# Fitting a minibinder to the loops of a YkgJ protein

How does a helical binder grip a surface made largely of loops? This site, on a YkgJ family cysteine cluster protein from a Spirochaetota bacterium, mixed greasy side chains with charged ones and exposed backbone. A partner had to cover the greasy parts without stranding polar groups that would otherwise bond to water.

Target sequence, possibly one domain of the protein: MNASNKISLCQPAQGKGCCVCCGLFNCADISLAGLEHFLSDATAEIRYSPVAGNIVRNFESLQKQYTFRETTTYVCPYMGFIDSNTPGCLMHPVVNNGIDRRDCSLFGKEICNDYFCPAYKLLDDRLKKILIRYTDNWYTYSIGIIDPLSFIWIVQLIEDKLGEPIVPEKSTTNSIVVTLVNRSLMMVADFFNTVPVPVFYYSEPEYHLHMRELSLNQSSSLNEGVRDTIKNAISAVFNDYS

Starting minibinder, 70 residues: MIPEKEKRKQVTIAHQIFYFVRTPEEVKEAEEKLKEIEKINKKYNDSVLDIAIKRVKFKIEEVKEELAKQ

Co-folded model of the target and the binder:
């Protein structure tokens, strides 16, 4: 039996969901606006279909409108908005009266249910709570899921400037930390839109190989500029509030 | 154990068949590709590829039935 009661990163709160392991970020345009359009169209396709259940939807219309990063990547057609601002699987039992309909997908419910993404393994409980509490929308939340090592690095930069660790259990949320986390994750997202990043969480070793040069925890020829930009942006905010 | 790059390649081919096969020509091509995936997985017995093969087989038969109604 899987430990399904552990802290979940897939849908921990309203507005904090992702479809990273379902291939959402394998779209060619992974900007916020681009992915909102994709998710809205995919939701409309499922919601307004005259046929429900295990029958595969007409993914061809989505394929014609949306380009994918390369032919060797996945984009599952059953991603969408499970509520107005939360991405998720539209076939998940949470949104289907407890019925798991994910057997309409290639992987099926058995594989989908048992998968734990790299972020789940790399983020300790404190960092998971920071990610959930200090992102202000599903998109920046999702960037922290796709690139947990960069998220950890950003948190460390902020803590160095604060002079103390972020304590996610505090009764009040530090608005400076919220601003810096979200602004920095948006810069990571913008960087990912400029490079081909095939994200395939199904194969953990392949994911780590692809992220080795891109994750900001270590300098590389690809990421040096965005690393410096994020460091400077964090420093500037603290100078403005000092 | 199947090498990770080979597994990714075969799962991706299965994904393309499962979601995009529509025409009689594509069905024929998909059946040939499926035989190749099966051949590879006889060597490795990867459980995920076993599942993908079964699901692609079901999808191809579903498409054939739809084409026969036309």
């Amino acid at each position: 039996m899987n430990a399904s009661n552990k802290i979940s990163l897939c849908q921990p709160a309203q507005g904090k969901g992702c479809c990273v392991c379902c291939g959402l970020f394998n779209c060619a345009d992974i900007s916020l606006a681009g992915l909102e359009h994709f998710l809205s169209d995919a939701t409309a396709e499922i919601r307004y279909s005259p046929v429900a259940g295990n029958i595969v939807r007409n993914f061809e219309s989505l394929q014609k409108q949306y380009t994918f990063r390369e032919t060797t990547t996945y984009v599952c057609p059953y991603m969408g908005f499970i509520d107005s601002n939360t991405p998720g699987c539209l076939m998940h039992p949470v949104v289907n009266n407890g019925i798991d309909r994910r057997d309409c997908s290639l992987f099926g419910k058995e594989i989908c249910n048992d998968y734990f993404c790299p972020a789940y393994k790399l983020l300790d409980d404190r960092l998971k709570k920071i990610l959930i509490r200090y992102t202000d929308n599903w998109y920046t939340y999702s960037i922290g899921i796709i690139d947990p090592l960069s998220f950890i690095w950003i948190v460390q930069l902020i803590e160095d400037k604060l002079g103390e660790p972020i304590v996610p259990e505090k009764s009040t949320t530090n608005s400076i930390v919220v601003t810096l986390v979200n602004r920095s994750l948006m810069m990571v997202a913008d960087f990912f839109n400029t490079v081909p990043v095939p994200v395939f969480y199904y194969s953990e070793p392949e994911y780590h190989l692809h992220m080795r040069e891109l994750s900001l925890n270590q300098s590389s020829s690809l990421n040096e500029g965005v690393r410096d930009t994020i460091k400077n942006a964090i420093s500037a905010v603290f100078n403005d509030y000092s | 154990m199947i090498p990770e790059k080979e597994k990714r390649k075969q799962v991706t081919i299965a994904h393309q068949i499962f979601y995009f096969v529509r025409t009689p020509e594509e069905v024929k091509e998909a059946e040939e590709k499926l035989k190749e995936i099966e051949k590879i997985n006889k060597k490795y017995n990867d459980s995920v590829l076993d599942i993908a093969i079964k699901r692609v087989k079901f999808k191809i038969e579903e498409v054939k039935e739809e084409l026969a109604k036309q």

All structures and binding outcomes here were predicted by a model, and none was measured. A script chose the mutations, applying each set to the running best. Mutated residues always belong to the binder, and the residues they touch belong to the target.

## 1. F18->V/Y19->K

On the binder's first helix, F18 lay against target C104, S105 and L106. Y19 packed on P77, S105 and L106 and hydrogen bonded to the L106 backbone.

F18->V/Y19->K made for a worse predicted binder. The model could not place it reliably, perhaps because a small valine and a charged lysine were poor substitutes for broad rings.

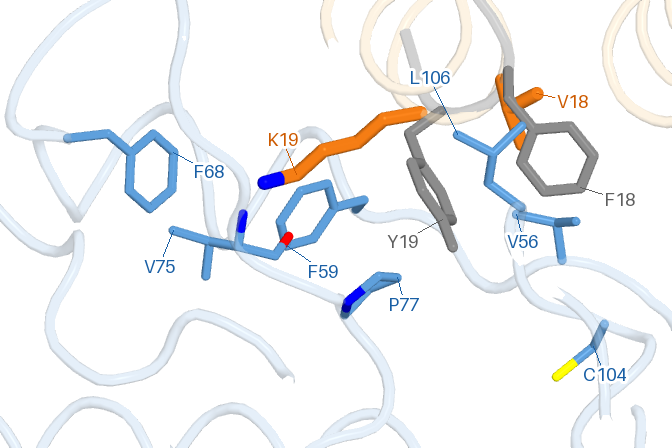
Y19->K/F18->V laid onto the earlier pose near target P77, C104 and L106, with old side chains gray, new ones orange and target residues blue. The close-ups each come from a single predicted structure, whose polar contacts are dashed; only those that persist from model to model count as bonds in the text.

## 2. K7->I/F20->M

Also on the first helix, K7 rested on target Y202, and F20 on F59 and Q63.

The variant was predicted to bind more weakly than the running best, and its position was uncertain. Flexible methionine may have fitted less well than a flat ring, though K7->I could also have been responsible.

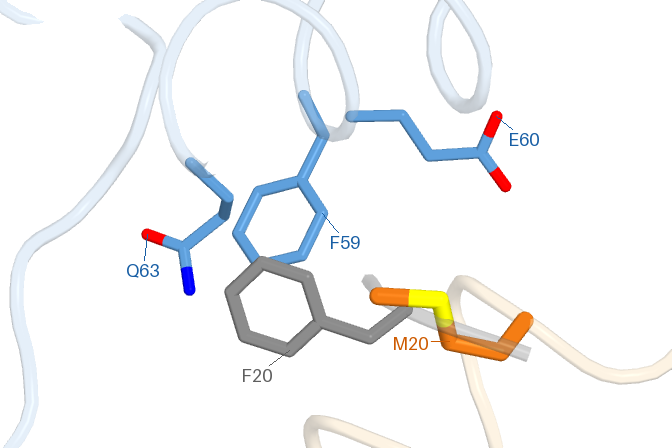
F20->M beside target F59, E60 and Q63.

## 3. A52->L

A52, on the binder's third helix, only grazed target L106.

In the model, A52->L performed far better than the running best and replaced it. Leucine packed against both L106 and F107, probably filling space that alanine's methyl group had left open and shielding hydrophobic surface from water. As the only mutation, it could take the credit.

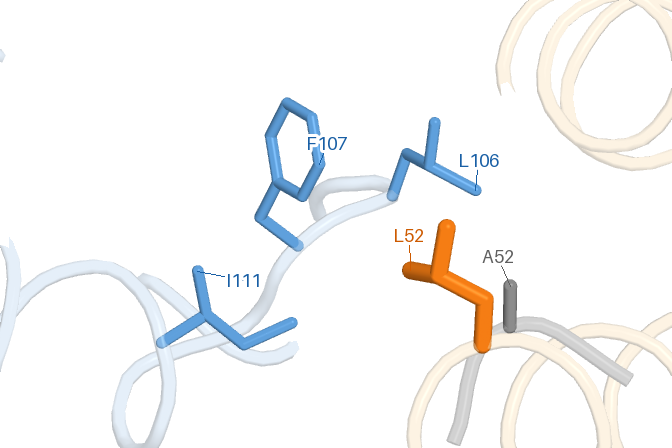
A52->L with target L106, F107 and I111.

## 4. A14->P/F20->Q/R22->N

A14 brushed target L106, and F20 sat on F59 and Q63. R22, in the loop after the first helix, formed a salt bridge with E60.

Per the model, the combination probably impaired recognition severely. No dependable pose emerged. Proline lacks the backbone NH that a helix needs, making it a suspect, but a ring and a charge disappeared too.

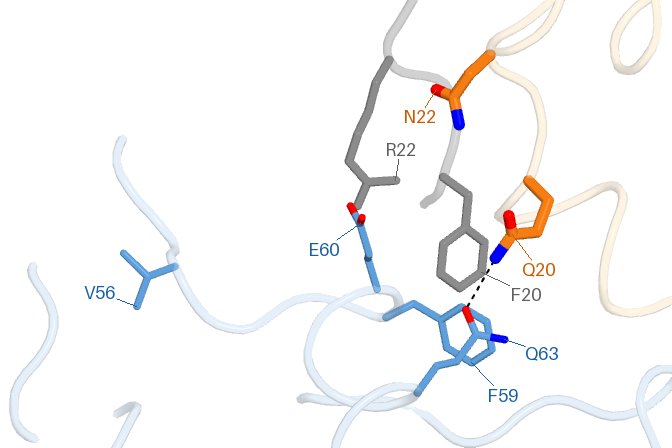
F20->Q/R22->N near target V56, F59, E60 and Q63.

## 5. F18->Y/Y19->V/K59->E

F18 and Y19 covered the target loop around L106, with Y19 bonded to its backbone. K59, on the third helix, hardly reached target V56.

These mutations seemed to diminish predicted affinity sharply. Y18 gained a hydrogen bond to the C104 backbone, and E59 a salt bridge with R57. But V19 kept only P77, and binder E4 lost its packing on target E206. The new polar contacts apparently could not make up for what was lost.

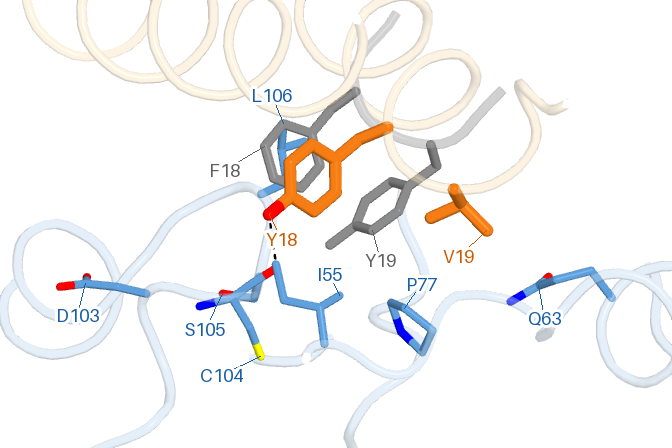
Y19->V/F18->Y around target P77, C104, S105 and L106.

## 6. R8->L/R22->K/I51->L

R8, on the first helix, formed a salt bridge with target E206, and R22 formed one with E60. I51, on the third helix, packed against E110 and I111.

Predicted affinity came out lower than for the running best. L8 found target Y201, K22 scarcely touched E60, and L51 kept the same neighbors. Losing the salt bridges was a plausible cause.

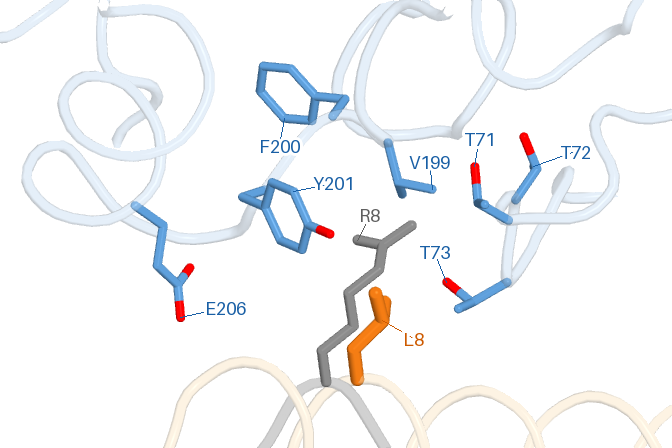
R8->L near target V199, Y201 and E206.

## 7. F20->M/R55->Y

F20 packed on target F59 and Q63. From the third helix, R55 hydrogen bonded to the backbone of D103, S105 and L106, paired with D103's charge, and packed against the loop as far as F107.

F20->M/R55->Y made for a much worse predicted binder, with no settled pose. A rigid tyrosine may have been unable to satisfy that backbone, although the mutation at 20 clouded the comparison.

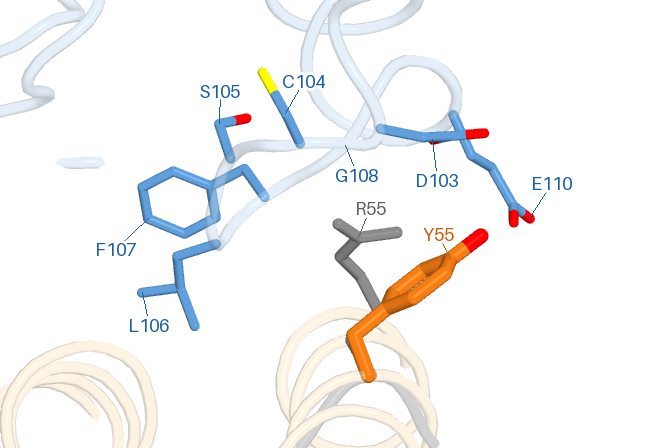
R55->Y laid onto the earlier pose beside target D103, S105, L106 and F107.

## 8. T12->N/R22->W/L52->Y

T12, on the first helix, touched target T73. R22 paired with E60, and L52 rested on L106 and F107.

This variant was expected to bind far more weakly than the running best. N12 only skimmed T71 and T72, and W22 packed on I55 and R57. Y52 kept its hydrophobic partners and hydrogen bonded to E206. However, the binder shifted, losing the packing of its E4 on target E206 and the bond from its H15 to the target's V75 backbone. The bulkier side chains may have pushed it out of place.

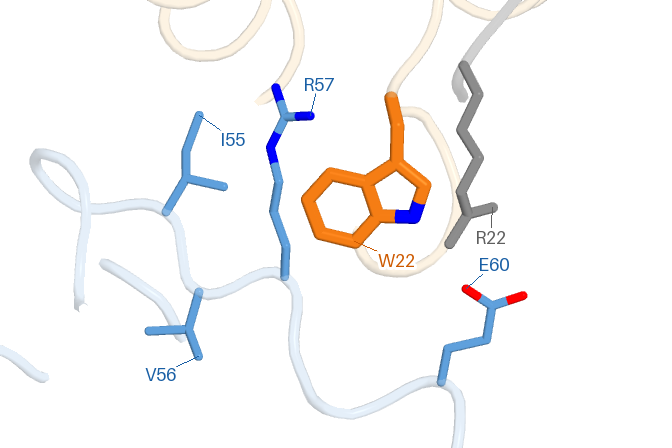
R22->W with target I55, V56, R57 and E60.

## 9. K7->D/Y19->R/F20->L

K7 had only a glancing contact with target Y202. Y19 bridged P77 and the L106 loop, while F20 met F59 and Q63.

The variant performed far worse than the running best in the prediction and could not be placed with confidence. Removing adjacent rings, and putting a charge in place of one, plausibly undermined the hydrophobic contact.

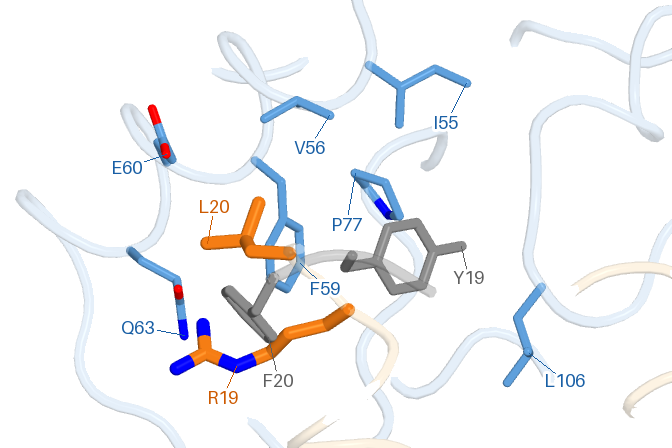
Y19->R/F20->L laid onto the earlier pose near target F59, Q63, P77 and L106.

## 10. H15->I/R55->Y

H15, on the first helix, packed on target Y74 and hydrogen bonded to the V75 backbone. R55 held the loop from D103 to F107.

Per the model, this pair probably damaged recognition badly, and the pose was unresolved. Isoleucine's side chain cannot hydrogen bond, and tyrosine had now appeared at 55 in another large setback. Neither effect was isolated.

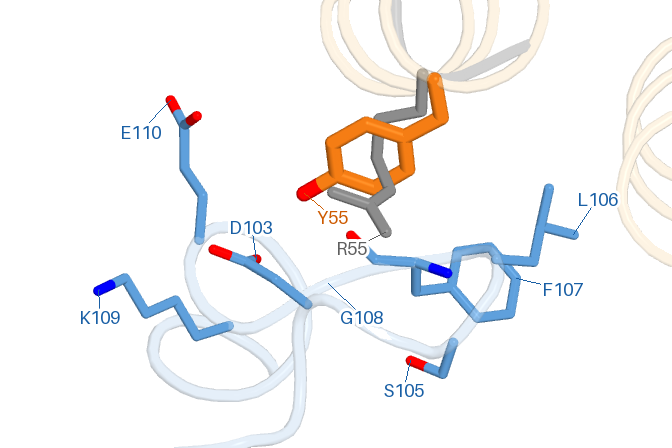
R55->Y laid onto the earlier pose along target D103, S105, L106 and F107.

## 11. R8->K/F20->Q

R8 paired with target E206, and F20 lay on F59 and Q63.

R8->K/F20->Q seemed to reduce predicted affinity. K8 packed on T72 instead, and Q20 made only faint contact with E60. Binder K7 took over the salt bridge to target E206, but binder E4 lost its packing there and R55 lost its salt bridge to target D103. Keeping the charge at 8 did not keep the contact, and glutamine probably covered less than the ring had.

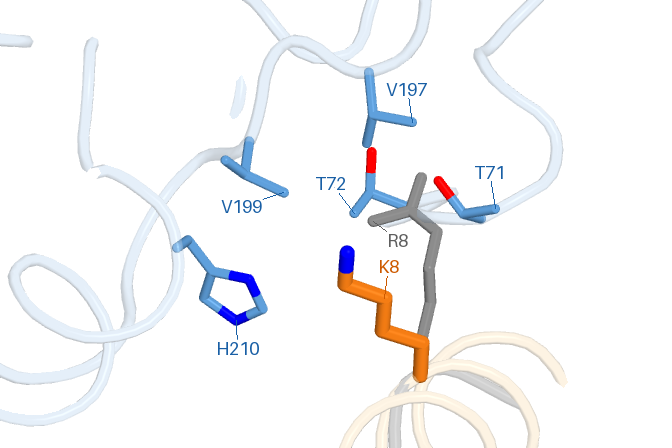
R8->K near target T71, T72 and V199, with the old binder laid onto the new pose.

## 12. H15->F/F18->Y/Y19->W

H15 met target Y74 and V75, F18 covered C104 through L106, and Y19 reached P77 and the L106 loop.

Predicted affinity was far lower than for the running best, with no trustworthy pose. Aromatic character alone was apparently not enough. Every side chain grew, and the hydrogen bonding groups at 15 and 19 were removed or repositioned.

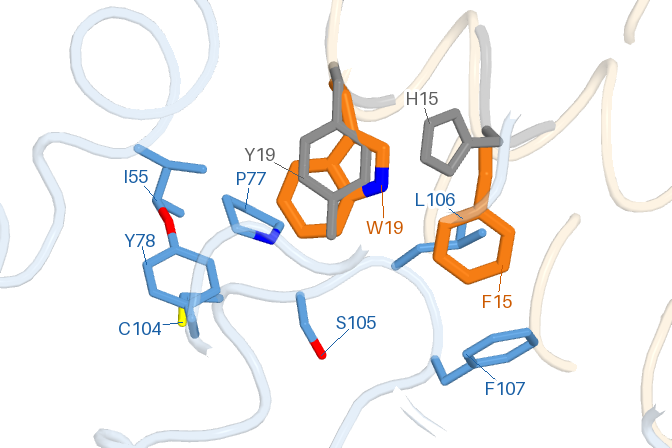
Y19->W/H15->F laid onto the earlier pose near target P77, Y78, L106 and F107.

## 13. E4->Q/F18->R/I51->Q

E4, near the start of the first helix, hydrogen bonded to target S203 and packed against the like-charged E206. F18 covered C104 through L106, and I51 touched E110 and I111.

These mutations made for a much worse predicted binder that the model could not position firmly. Any relief of charge repulsion was probably outweighed by making hydrophobic positions 18 and 51 polar.

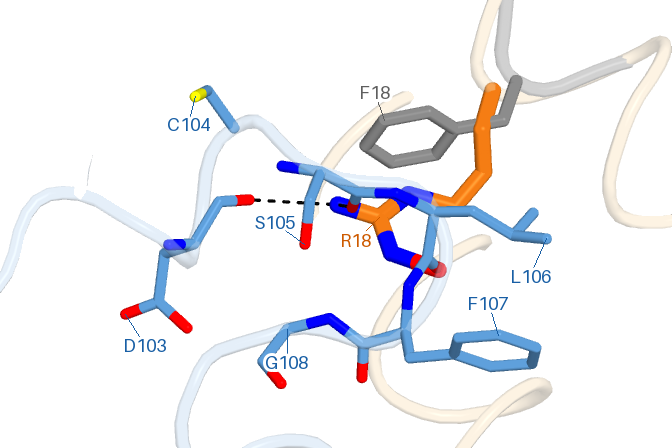
F18->R beside target C104, S105 and L106.

## 14. E4->H/K59->Q/E66->L

E4 bonded to target S203 while sitting close to E206. On the third helix, K59 grazed target V56, and E66 had no lasting contact.

The variant was predicted to bind more tightly and became the running best. H4 packed on E206 and L209, and binder R55 gained contact with target G108. Neither Q59 nor L66 touched the target consistently. Replacing a repulsive acid with a ring was the most visible explanation, though the other mutations may have contributed.

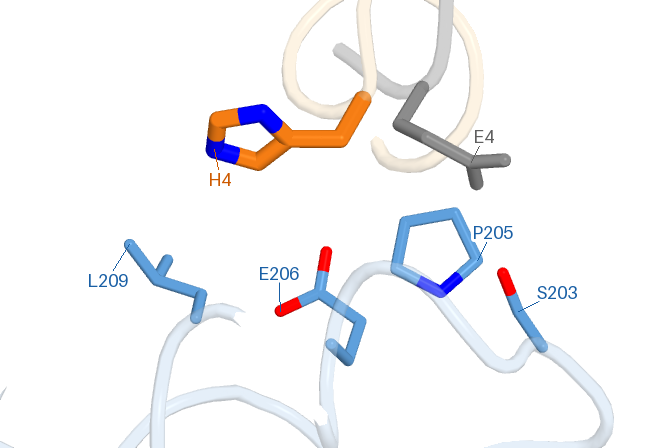
E4->H with target S203, E206 and L209.

## 15. F20->L/L52->K

F20 rested on target F59 and Q63, and L52 nestled against L106, F107 and I111.

In the model, this variant performed far worse than the running best. L20 packed on E60 instead, and K52 barely reached Y74 and L106. The binder shifted, costing H4 its contact with target L209 and R55 its packing and salt bridge with target D103. Lysine's charge probably suited the greasy patch poorly, with the lost ring another possible cause.

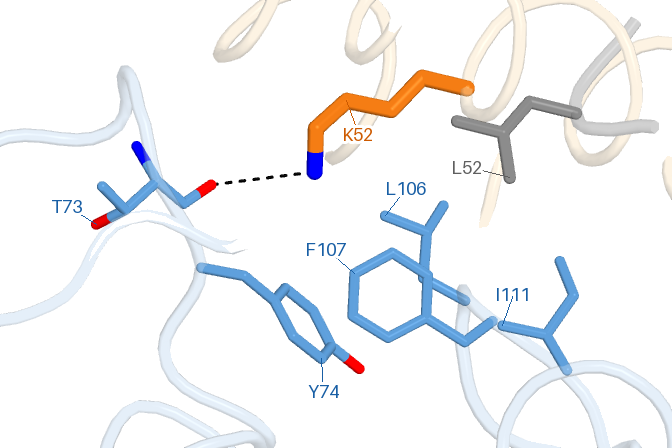
L52->K near target Y74, L106, F107 and I111.

## 16. A14->V/F20->I/R22->F

A14 lightly touched target L106, F20 packed on F59 and Q63, and R22 now only brushed V56 and R57.

Per the model, the combination probably impaired recognition greatly, leaving no clear pose. Valine and isoleucine branch close to the backbone and may have suited the helix poorly, but there were no contacts to confirm this.

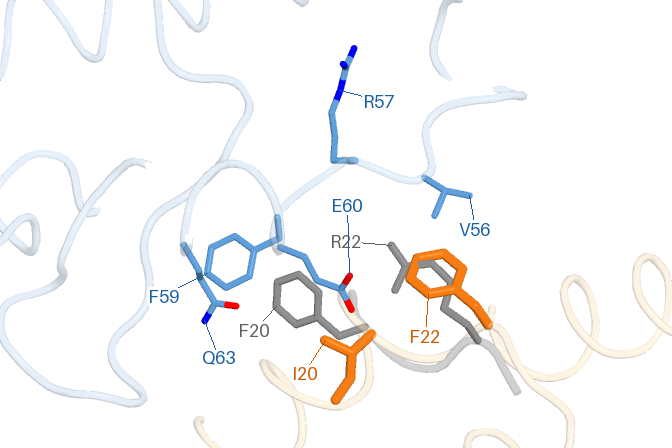
F20->I/R22->F around target V56, R57, F59 and Q63.

## 17. Q16->L/R55->N

Q16, on the first helix, had no stable target contact. R55 bonded to the backbone of target D103, S105 and L106, paired with D103's charge, and packed as far as G108.

Q16->L/R55->N seemed to enhance predicted affinity and became the running best. L16 packed on target Y66, while N55 hydrogen bonded to the L106 and F107 backbone. Binder K54 gained a salt bridge with target E110, and Y19 lost contact with target S105. The D103 salt bridge was evidently dispensable here. A compact amide may have served the loop well enough while leucine added hydrophobic contact, but their shares could not be separated.

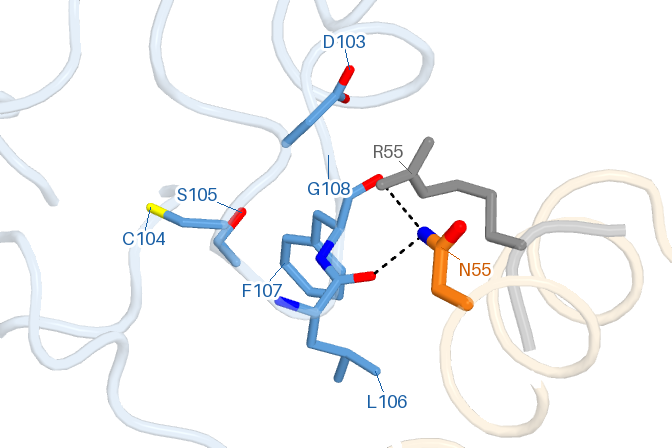
R55->N beside target D103, S105, L106 and F107.

## What this target wants from a binder

The overall best carried E4->H/Q16->L/A52->L/R55->N/K59->Q/E66->L. It had a confidently modelled interface and was predicted to bind far better than the start.

Final sequence: MIPHKEKRKQVTIAHLIFYFVRTPEEVKEAEEKLKEIEKINKKYNDSVLDILIKNVKFQIEEVKELLAKQ

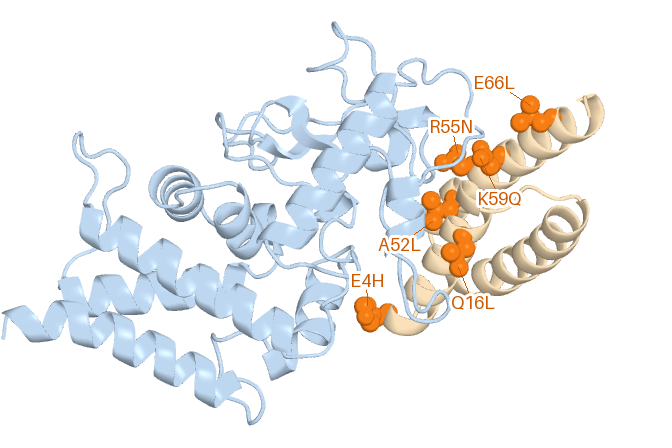
The final complex, with the target pale blue, the binder pale orange and side chains that differ from the start as orange spheres.

The predictions favored hydrophobic cover for target L106, F107 and I111, supplied by binder V11, F18, I51 and L52. Leucine at 52 had the clearest support, since it was tested alone. A neighboring patch of target F59, L62, Y66 and P77 was met by binder L16, Y19 and F20. Every variant replacing F18, Y19 or F20 fared worse, though always with other mutations present. Farther along, binder F58 rested on target I55, and V63 and L66 on target V56.

The favored polar side chains had specific partners. Binder Y19 and N55 bonded to the backbone of the target's L106 loop, H15 to target Y66, T12 to target T73, and R22 to target R57 and N58. Binder R8 and K54 paired with target E206 and E110, and histidine was preferred to an acid at position 4, beside E206.

With the caution that these came in combinations, the predictions favored avoiding charge at binder positions 18, 19 and 52, tyrosine at 52 or 55, proline within the first helix, and new polar contacts gained at the expense of existing packing.